Scientist: The target is UPF0434 protein bsr0601: MNAPTERPETSVDPKLLEILVCPLTKGPLEFDSAKQELISRSAKLAYPIRDGIPIMLPEEARKID

The starting antibody Fv, numbered sequentially along each chain, is: VH: QVQLVQSGAEVKKPGASVKVSCKASGYTFTDDFLNWMRQAPGQGLEWMGWIDPDDGWKKYADKFQGRVTFTLDTSISTAYMELSRLRSDDTAVYYCARDEEDDEIPFAYWGQGTLVTVSS VL: DVVMTQSPLSLPVTLGQPASISCRSSQSLNPFFLPGTVHWYLQKPGQSPQLLIYKVSNRASGVPDRFSGSGSGTDFTLKISRVEAEDVGVYYCMQNLQSPYTFGQGTKLEIK

Computed backbone of the complex, before any changes:
């Protein structure tokens, strides 16, 4: 008998990818499921996704030098 | 005239590494992201990742994470892609391609391609 | 990963006739506030790929107006109104909404 293996609620709802934009530039976001980030190439920021929830705050984003 | 000129064909044994260069001219090297793609013989195109020459910010496709490294030499307007621990299924033509970021135009210009053959 | 499925994979066309290539994505590629994220490339025999259409419907510089793109959601189309001999090659759609960026498997256009 096998116990189910499950990766609960660490993924973002795909419908959010249709409506989210960079809050600084209004530009497109690139979703990175492996790192759980939404990348704004125009702002050089990576917005974290924590427990499936995008944190669209520049002060929480990982800055790119 | 925008040009991306890549290094010549290479033959490698399994387990080796290869480093392909992509020399840019006709534009300001740091203005636009570069992408790397490959195409196995008779097959379609596969994206490997991008690099921003302005600051070295890079992203690898998960499939290549841990085996691929993108580097730059901005003094000669050149990008490099190094792939390690080569296998026979890494045999492909490798391309660099430049985006036009201001217009969000991906892979607007391509290098001529570099054939890498991996065989024992 | 977003899977891009092209149809047909082989497209023989009589010179001067129209051609149409379909690209379907496994997920919607229709950002509500932004231009589309599907692009088209042509790889002529023995050459590198070249950009034809970006953001669904915009022709790249130098691309003849007989090429047009359309679509939304999961369904995207490239049309050639009158095929010429120079149009021979493999056509690829590509999406860049999600990492990894993914290409369709290609449509080989030939003159019959």
């Amino acid at each position: 008998m096998n116990a189910p293996t499950e990766r609960p609620e660490t993924s973002v709802d795909p419908k959010l990818l249709e409506i989210l934009v960079c809050p600084l530039t209004k530009g497109p976001l690139e979703f990175d499921s492996a790192k759980q980030e939404l990348i704004s190439r125009s702002a050089k920021l990576a917005y974290p996704i924590r427990d499936g929830i995008p944190i669209m705050l520049p002060e929480e984003a990982r800055k790119i030098d | 005239q925008v040009q991306l000129v890549q290094s010549g064909a290479e033959v490698k044994k399994p387990g080796a590494s290869v480093k392909v260069s992509c020399k840019a001219s006709g534009y300001t090297f740091t203005d636009d992201f570069l992408n790397w793609m490959r195409q196995a013989p008779g097959q379609g195109l596969e994206w490997m990742g991008w690099i921003d020459p302005d600051d070295g910010w890079k992203k690898y496709a998960d499939k290549f994470q841990g085996r691929v490294t993108f580097t730059l030499d901005t003094s000669i307007s050149t990008a490099y892609m190094e792939l390690s621990r080569l296998r026979s299924d890494d045999t492909a033509v490798y391309y660099c391609a430049r985006d036009e970021e201001d217009d969000e135009i991906p892979f607007a210009y391509w290098g001529q391609g570099t054939l890498v053959t991996v065989s024992s | 990963d977003v899977v891009m499925t092209q149809s047909p994979l082989s497209l023989p066309v009589t010179l001067g006739q129209p051609a149409s290539i379909s690209c379907r994505s496994s997920q919607s590629l229709n950002p509500f506030f932004l231009p589309g994220t599907v692009h088209w490339y042509l790889q002529k025999p023995g050459q590198s790929p070249q950009l034809l259409i970006y953001k669904v419907s915009n022709r790249a510089s130098g691309v003849p107006d007989r090429f047009s793109g359309s679509g939304s959601g999961t369904d995207f189309t490239l049309k050639i109104s009158r095929v010429e001999a120079e149009d021979v090659g493999v056509y690829y759609c590509m999406q860049n909404l999600q990492s990894p960026y993914t290409f369709g498997q290609g449509t080989k256009l030939e003159i019959k």

Colleague: The structures are computed rather than measured, so every effect on binding is a prediction.

Scientist: VH E101, in CDR-H3, has no lasting contact with the target. Should I expect VH E101D to boost binding?

Colleague: No, expect no change. The aspartate makes no lasting contact either. Keeping the charge while shortening an unengaged side chain probably alters little, and the starting design remains the running best.

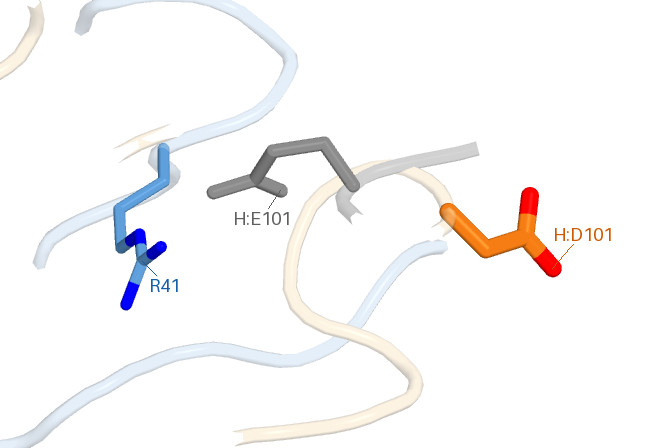
VH E101D is shown with target R41, with the old side chain gray, the new one orange and the target residue blue. The close-ups each come from a single predicted structure, whose polar contacts are dashed; the description keeps to bonds found in a majority of the models.

Scientist: VL L34, in CDR-L1, rests against target V21 and P28. What happens to binding in the VL L34N variant?

Colleague: It likely stays put, so leucine remains. Asparagine keeps the contact with target P28, leaves V21 and hydrogen-bonds to the backbone of L29. Meanwhile, VH D54 loses its salt bridge to target K44, and VL F32 comes off target I19. The new polar contact may roughly offset those losses.

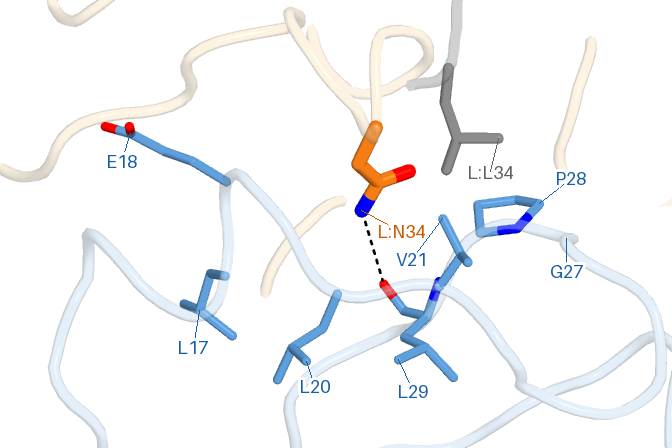
VL L34N is shown with target residues including V21, P28 and L29.

Scientist: Next door, VL P35 has no consistent partner on the target. Does the VL P35A variant weaken or strengthen the association?

Colleague: It is predicted to do neither. Alanine only grazes target P28, and freeing the backbone from the proline ring seems to bring no net benefit. Proline stays.

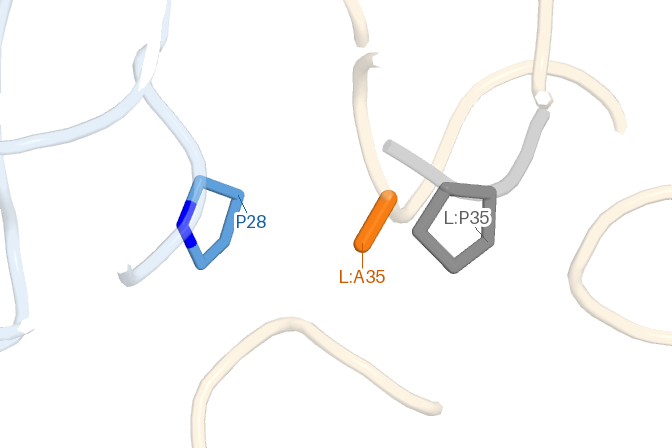
VL P35A is shown near target P28, with the old binder laid onto the new pose.

Scientist: VH D52, in CDR-H2, forms a salt bridge with target K44. Would the VH D52E variant be a stronger or a weaker candidate?

Colleague: Weaker, the prediction suggests, so it is dropped. The variant has no reliable placement on the target, which leaves its contacts unknown. Since the charge is preserved, the extra methylene may be awkward for an acid here in this design.

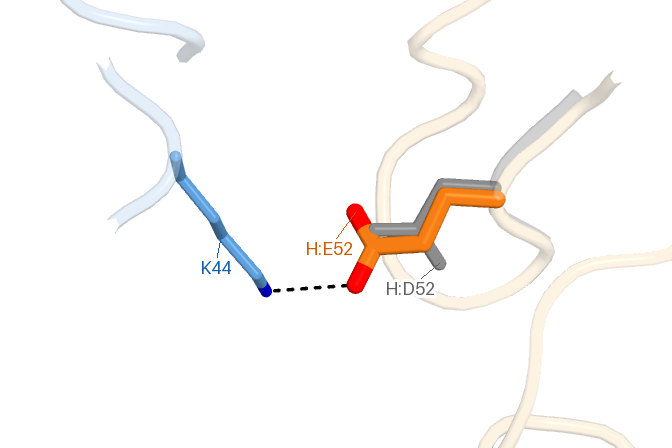
VH D52E is shown with target K44.

Scientist: VL S99, in CDR-L3, lies against target E30 and shares a backbone hydrogen bond with target F31. Does the VL S99K variant bind less well than the running best?

Colleague: Yes, it is predicted to bind less well, and serine stays. How the variant sits is uncertain. Lysine might look attractive beside a glutamate, but a long side chain may be hard to fit where the two backbones meet.

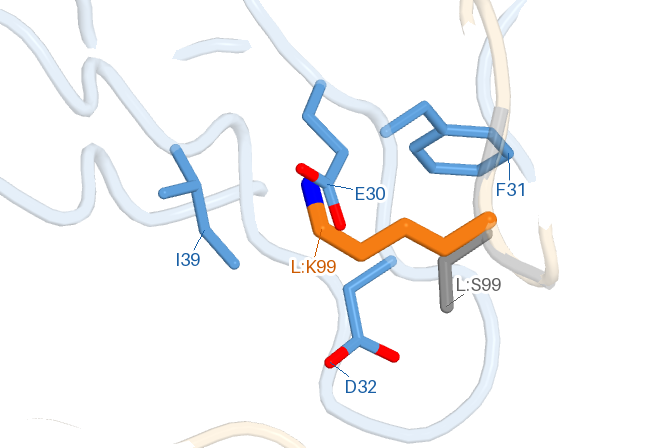
VL S99K is laid onto the earlier design's pose, beside target E30, F31, D32 and I39.

Scientist: Back in CDR-L1, VL F33 makes hydrophobic contact with target I19 and V21. Should I expect VL F33G to boost binding?

Colleague: Yes, a boost is predicted, and this becomes the running best. Glycine only brushes target E18 and L20, but the binder shifts, and neighboring VL F32 now nestles against target F31, I49 and P54. The move costs the hydrogen bond from VH W50 to target E30, the salt bridge from VH D54 to target K44, and the contact of VH W57 with target I39. Removing one ring and loosening the backbone may let the adjacent ring find a better hydrophobic seat.

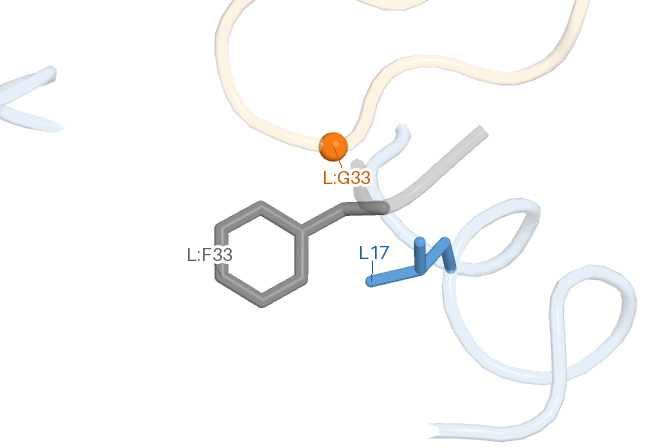
VL F33G is shown near target L17, with the old binder laid onto the new pose.

Scientist: With that glycine in place, VH D52 still pairs with target K44. What happens to binding in the VH D52Y variant?

Colleague: It is expected to stay put, so aspartate is retained. Tyrosine finds no stable contact, and hydrogen bonds disappear between VL Q98 and target S33 and between VL Y101 and target R41. This salt bridge appears dispensable, perhaps because VH D55 also pairs with target K44. The contacts don't explain why tyrosine is tolerated when glutamate is not, though the two enter different designs.

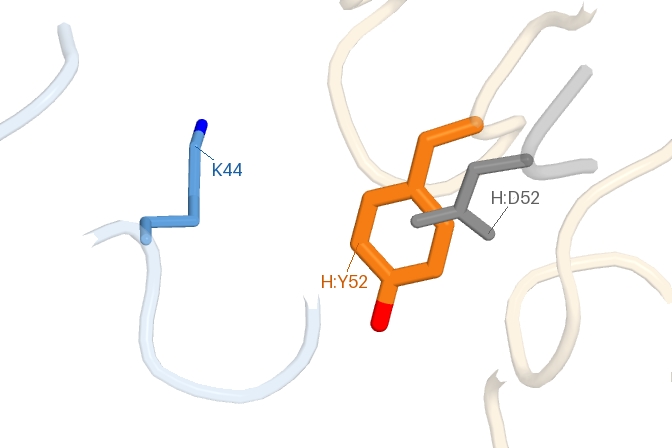
VH D52Y is shown with target K44.

Scientist: VL G33 only skims target E18 and L20. Does the VL G33K variant weaken or strengthen the association?

Colleague: It weakens it greatly in the prediction, so glycine stays. No dependable binding arrangement emerges. Lysine could in principle pair with target E18, but both it and phenylalanine fare worse than glycine, suggesting that the loop needs the space or backbone freedom glycine provides.

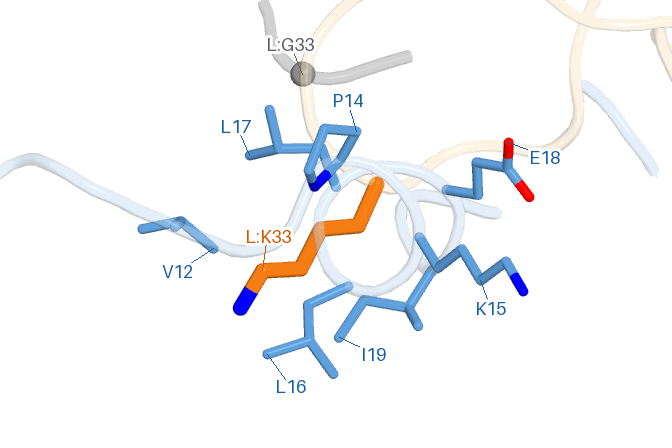
VL G33K is laid onto the earlier design's pose, near target residues including L17, E18 and I19.

Scientist: VH W50, in CDR-H2, leans on target R41. Would the VH W50I variant be a stronger or a weaker candidate?

Colleague: Much weaker, according to the prediction, and tryptophan is kept. The modelled complex is too uncertain for its contacts to be read. A broad aromatic face suits arginine's flat, charged end, and a smaller, branched aliphatic side chain probably cannot replace it.

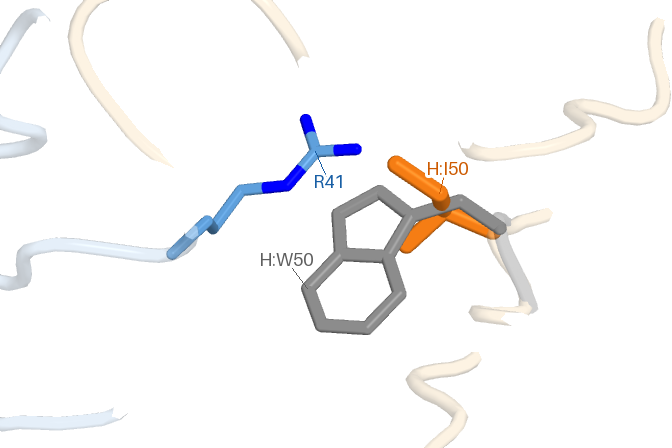
VH W50I is laid onto the earlier design's pose, beside target R41.

Scientist: VL F32, in CDR-L1, now sits against target F31, I49, G52 and P54. Does the VL F32K variant bind less well than the running best?

Colleague: Yes, weaker binding is predicted, so phenylalanine stays. The variant's position on the target is unresolved. That patch is largely nonpolar, and lysine would presumably give up the ring's packing while bringing a charge that is costly to bury.

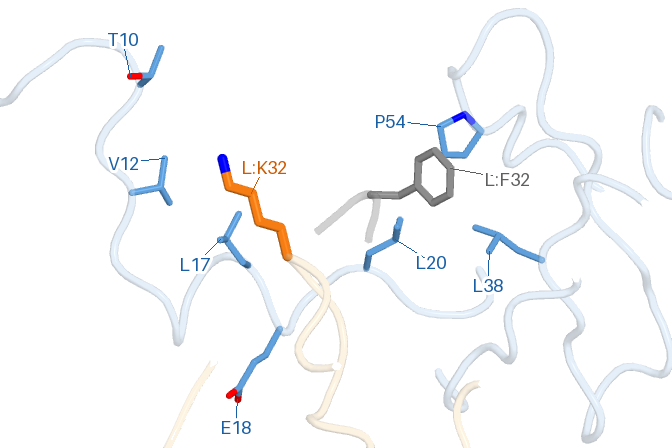
VL F32K is laid onto the earlier design's pose, among target residues including L17, L20, L38 and P54.

Scientist: VH D55, in CDR-H2, makes a salt bridge to target K44. Should I expect VH D55Y to boost binding?

Colleague: No, expect a decline. Tyrosine lies against target K44 and D65 without the charge pairing. VH W57 trades target K44 for I39, VH K59 regains a salt bridge to target D32, and VL L97 loses its packing against target F31. The gains apparently fail to cover the losses, so aspartate remains.

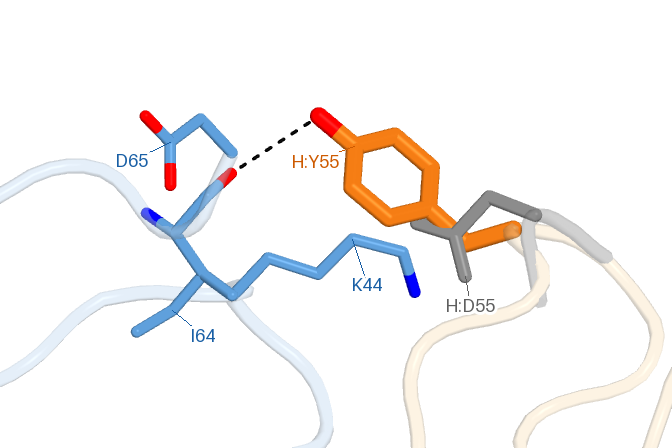
VH D55Y is shown with target K44, I64 and D65, with the old binder laid onto the new pose.

Scientist: VL N30, in CDR-L1, makes no persistent contact with the target. What happens to binding in the VL N30D variant?

Colleague: Predicted binding goes up, and the mutation joins VL F33G in the running best. Aspartate has no persistent contact either, while the hydrogen bonds from VL Q98 to target S33 and from VL Y101 to target R41 are lost. The contacts don't account for this gain.

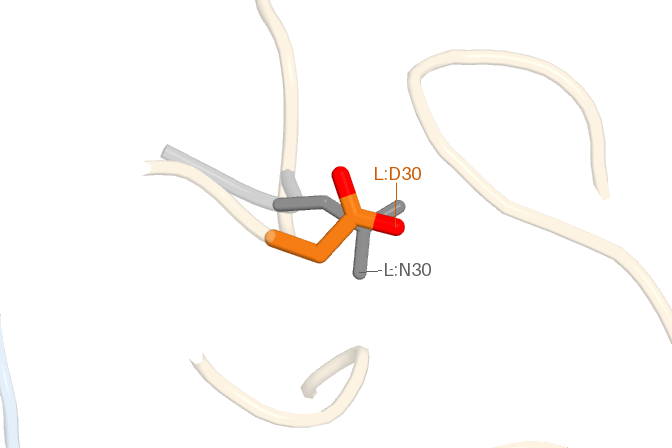
VL N30D is shown with no target residue close enough to be drawn.

Scientist: VL Y101, in CDR-L3, both presses against target E30 and hydrogen-bonds to it. Does the VL Y101I variant weaken or strengthen the association?

Colleague: It is predicted to weaken it sharply, so tyrosine stays. Isoleucine loses steady contact with the target, although VL S99 picks up hydrogen bonds to target E30. Tyrosine's reach and hydroxyl group probably serve that carboxylate in a way the serine cannot make up for.

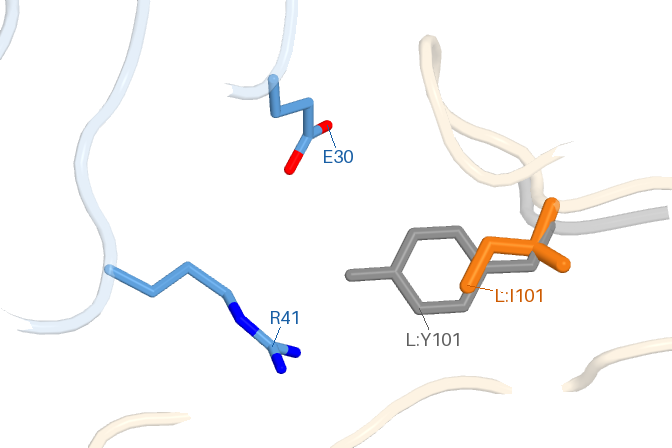
VL Y101I is shown with target E30 and R41.

Scientist: VH E104, in CDR-H3, rests on target P28. Would the VH E104G variant be a stronger or a weaker candidate?

Colleague: Stronger, the prediction suggests, and it becomes the running best. Glycine hardly reaches target P28. VH D103 lets go of target P28 and R41, including its salt bridge, and VH E101 pairs with R41 instead. Glycine may allow the loop to settle so that a better-placed acid meets the arginine.

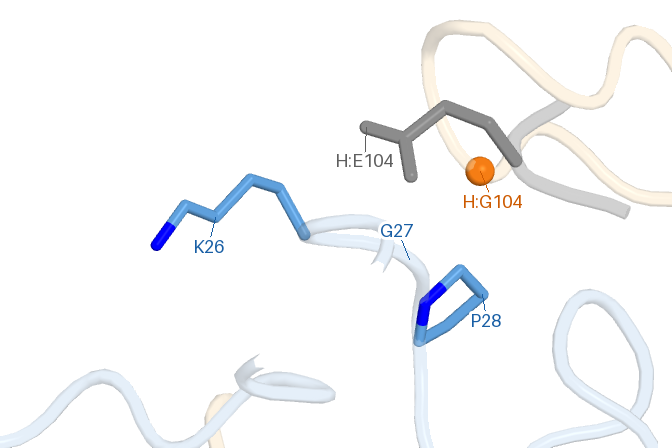
VH E104G is shown with target K26, G27 and P28.

Scientist: In the same loop, VH D102 has no regular target contact. Does the VH D102L variant bind less well than the running best?

Colleague: No, it is predicted to bind better, and it is carried forward. Leucine lightly brushes target T25, K26, G27, P28 and S42. A nonpolar side chain may be easier to shield from water there, or may ease repulsion within this acidic binder loop, but such faint contacts leave the cause uncertain.

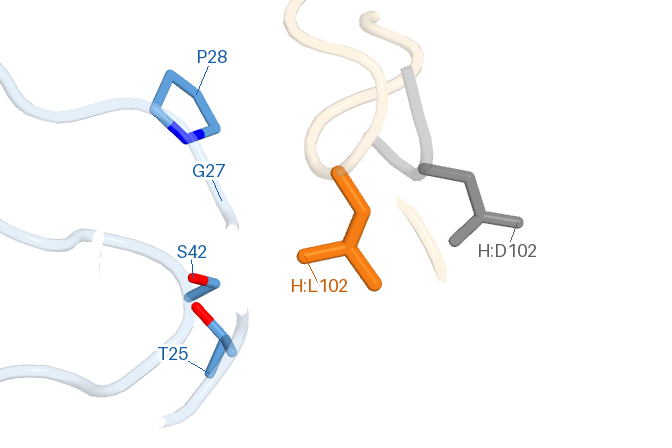
VH D102L is shown with target T25, G27, P28 and S42.

Scientist: VH G104 has only a glancing contact with target P28. Should I expect VH G104L to boost binding?

Colleague: No, expect a large decline. Leucine still only grazes target P28. VH D103 returns to lie against target P28 and R41, and VH E101 loses its salt bridge to R41. That partly reverses the earlier rearrangement, suggesting that bulk here, whether charged or nonpolar, hinders the favorable loop shape. Glycine stays.

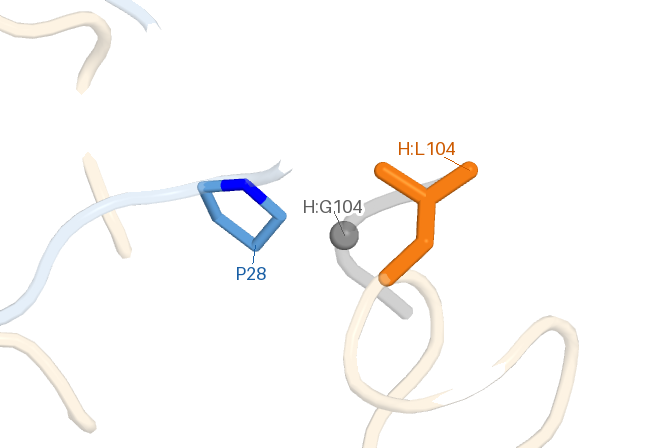
VH G104L is shown with target P28.

Scientist: VL L97, in CDR-L3, lies against target F31, and their backbones share a hydrogen bond. What happens to binding in the VL L97I variant?

Colleague: It is expected to go down, so leucine is kept. Isoleucine preserves both interactions, so the contacts offer no explanation. Branching closer to the backbone might subtly worsen the fit.

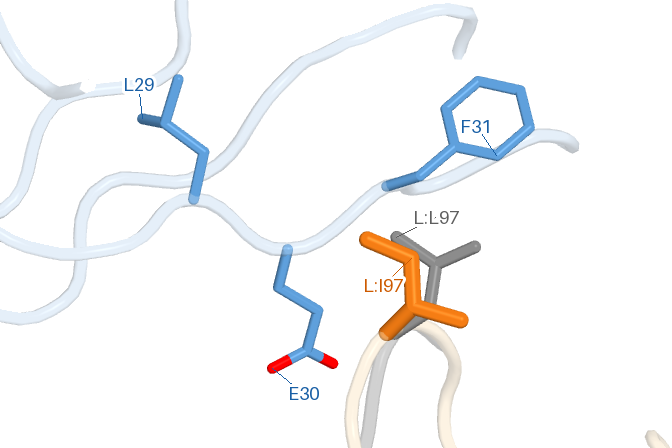
VL L97I is shown with target L29, E30 and F31.

Scientist: VH E101 now lies along target R41 and forms a salt bridge with it. In this setting, does the VH E101D variant weaken or strengthen the association?

Colleague: It is predicted to do neither. Aspartate gives up the packing but keeps the salt bridge, suggesting that charge matters more than length here. Glutamate remains.

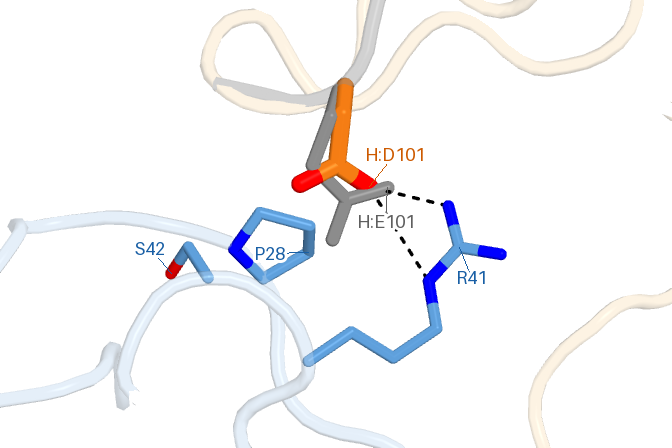
VH E101D is shown with target P28, R41 and S42.

Scientist: Which design comes out best overall?

Colleague: The one carrying VL N30D, VL F33G, VH D102L and VH E104G, which is predicted to bind far better than the start and has a confidently modelled interface. Its sequence is: VH: QVQLVQSGAEVKKPGASVKVSCKASGYTFTDDFLNWMRQAPGQGLEWMGWIDPDDGWKKYADKFQGRVTFTLDTSISTAYMELSRLRSDDTAVYYCARDEELDGIPFAYWGQGTLVTVSS VL: DVVMTQSPLSLPVTLGQPASISCRSSQSLDPFGLPGTVHWYLQKPGQSPQLLIYKVSNRASGVPDRFSGSGSGTDFTLKISRVEAEDVGVYYCMQNLQSPYTFGQGTKLEIK

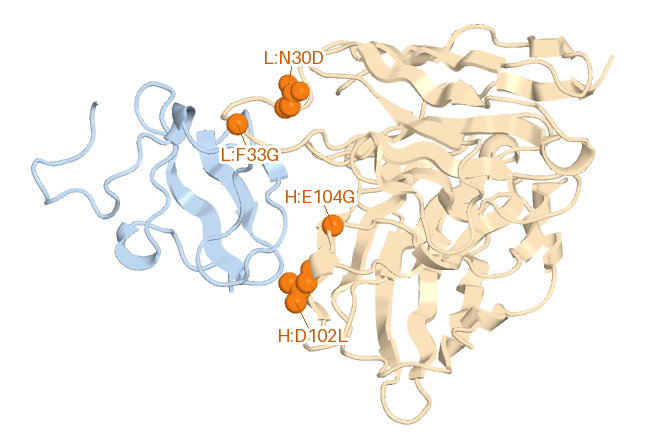
The whole final complex is shown with the target pale blue, the binder pale orange and the side chains that differ from the start as orange spheres.

Scientist: What does this target want from a binder?

Colleague: The predictions favor aromatics and acids around its basic residues. Target R41 is met by VH F33, W50 and W57, with salt bridges from VH D99 and E101, where aspartate also serves. Target K44 pairs with VH D52 and D55, and of those only D52 tolerates tyrosine.

Along the target strand bearing E30 and F31, they favor the hydrogen-bonding ring of VL Y101, leucine at VL 97 and the small serine at VL 99. The nonpolar patch around target F31, I49 and P54 suits the ring of VL F32. Glycines at VL 33 and VH 104 seem to let nearby residues engage, and VL G33 makes a backbone hydrogen bond with target L20 in the final design. Leucine at VH 102 and aspartate at VL 30 are also favored, for less clear reasons.

The predictions argue against bulk at either glycine, isoleucine in place of VH W50, VL Y101 or VL L97, lysine at VL 32 or 99, and glutamate at VH 52. Even swaps that look conservative can lower predicted binding at this interface.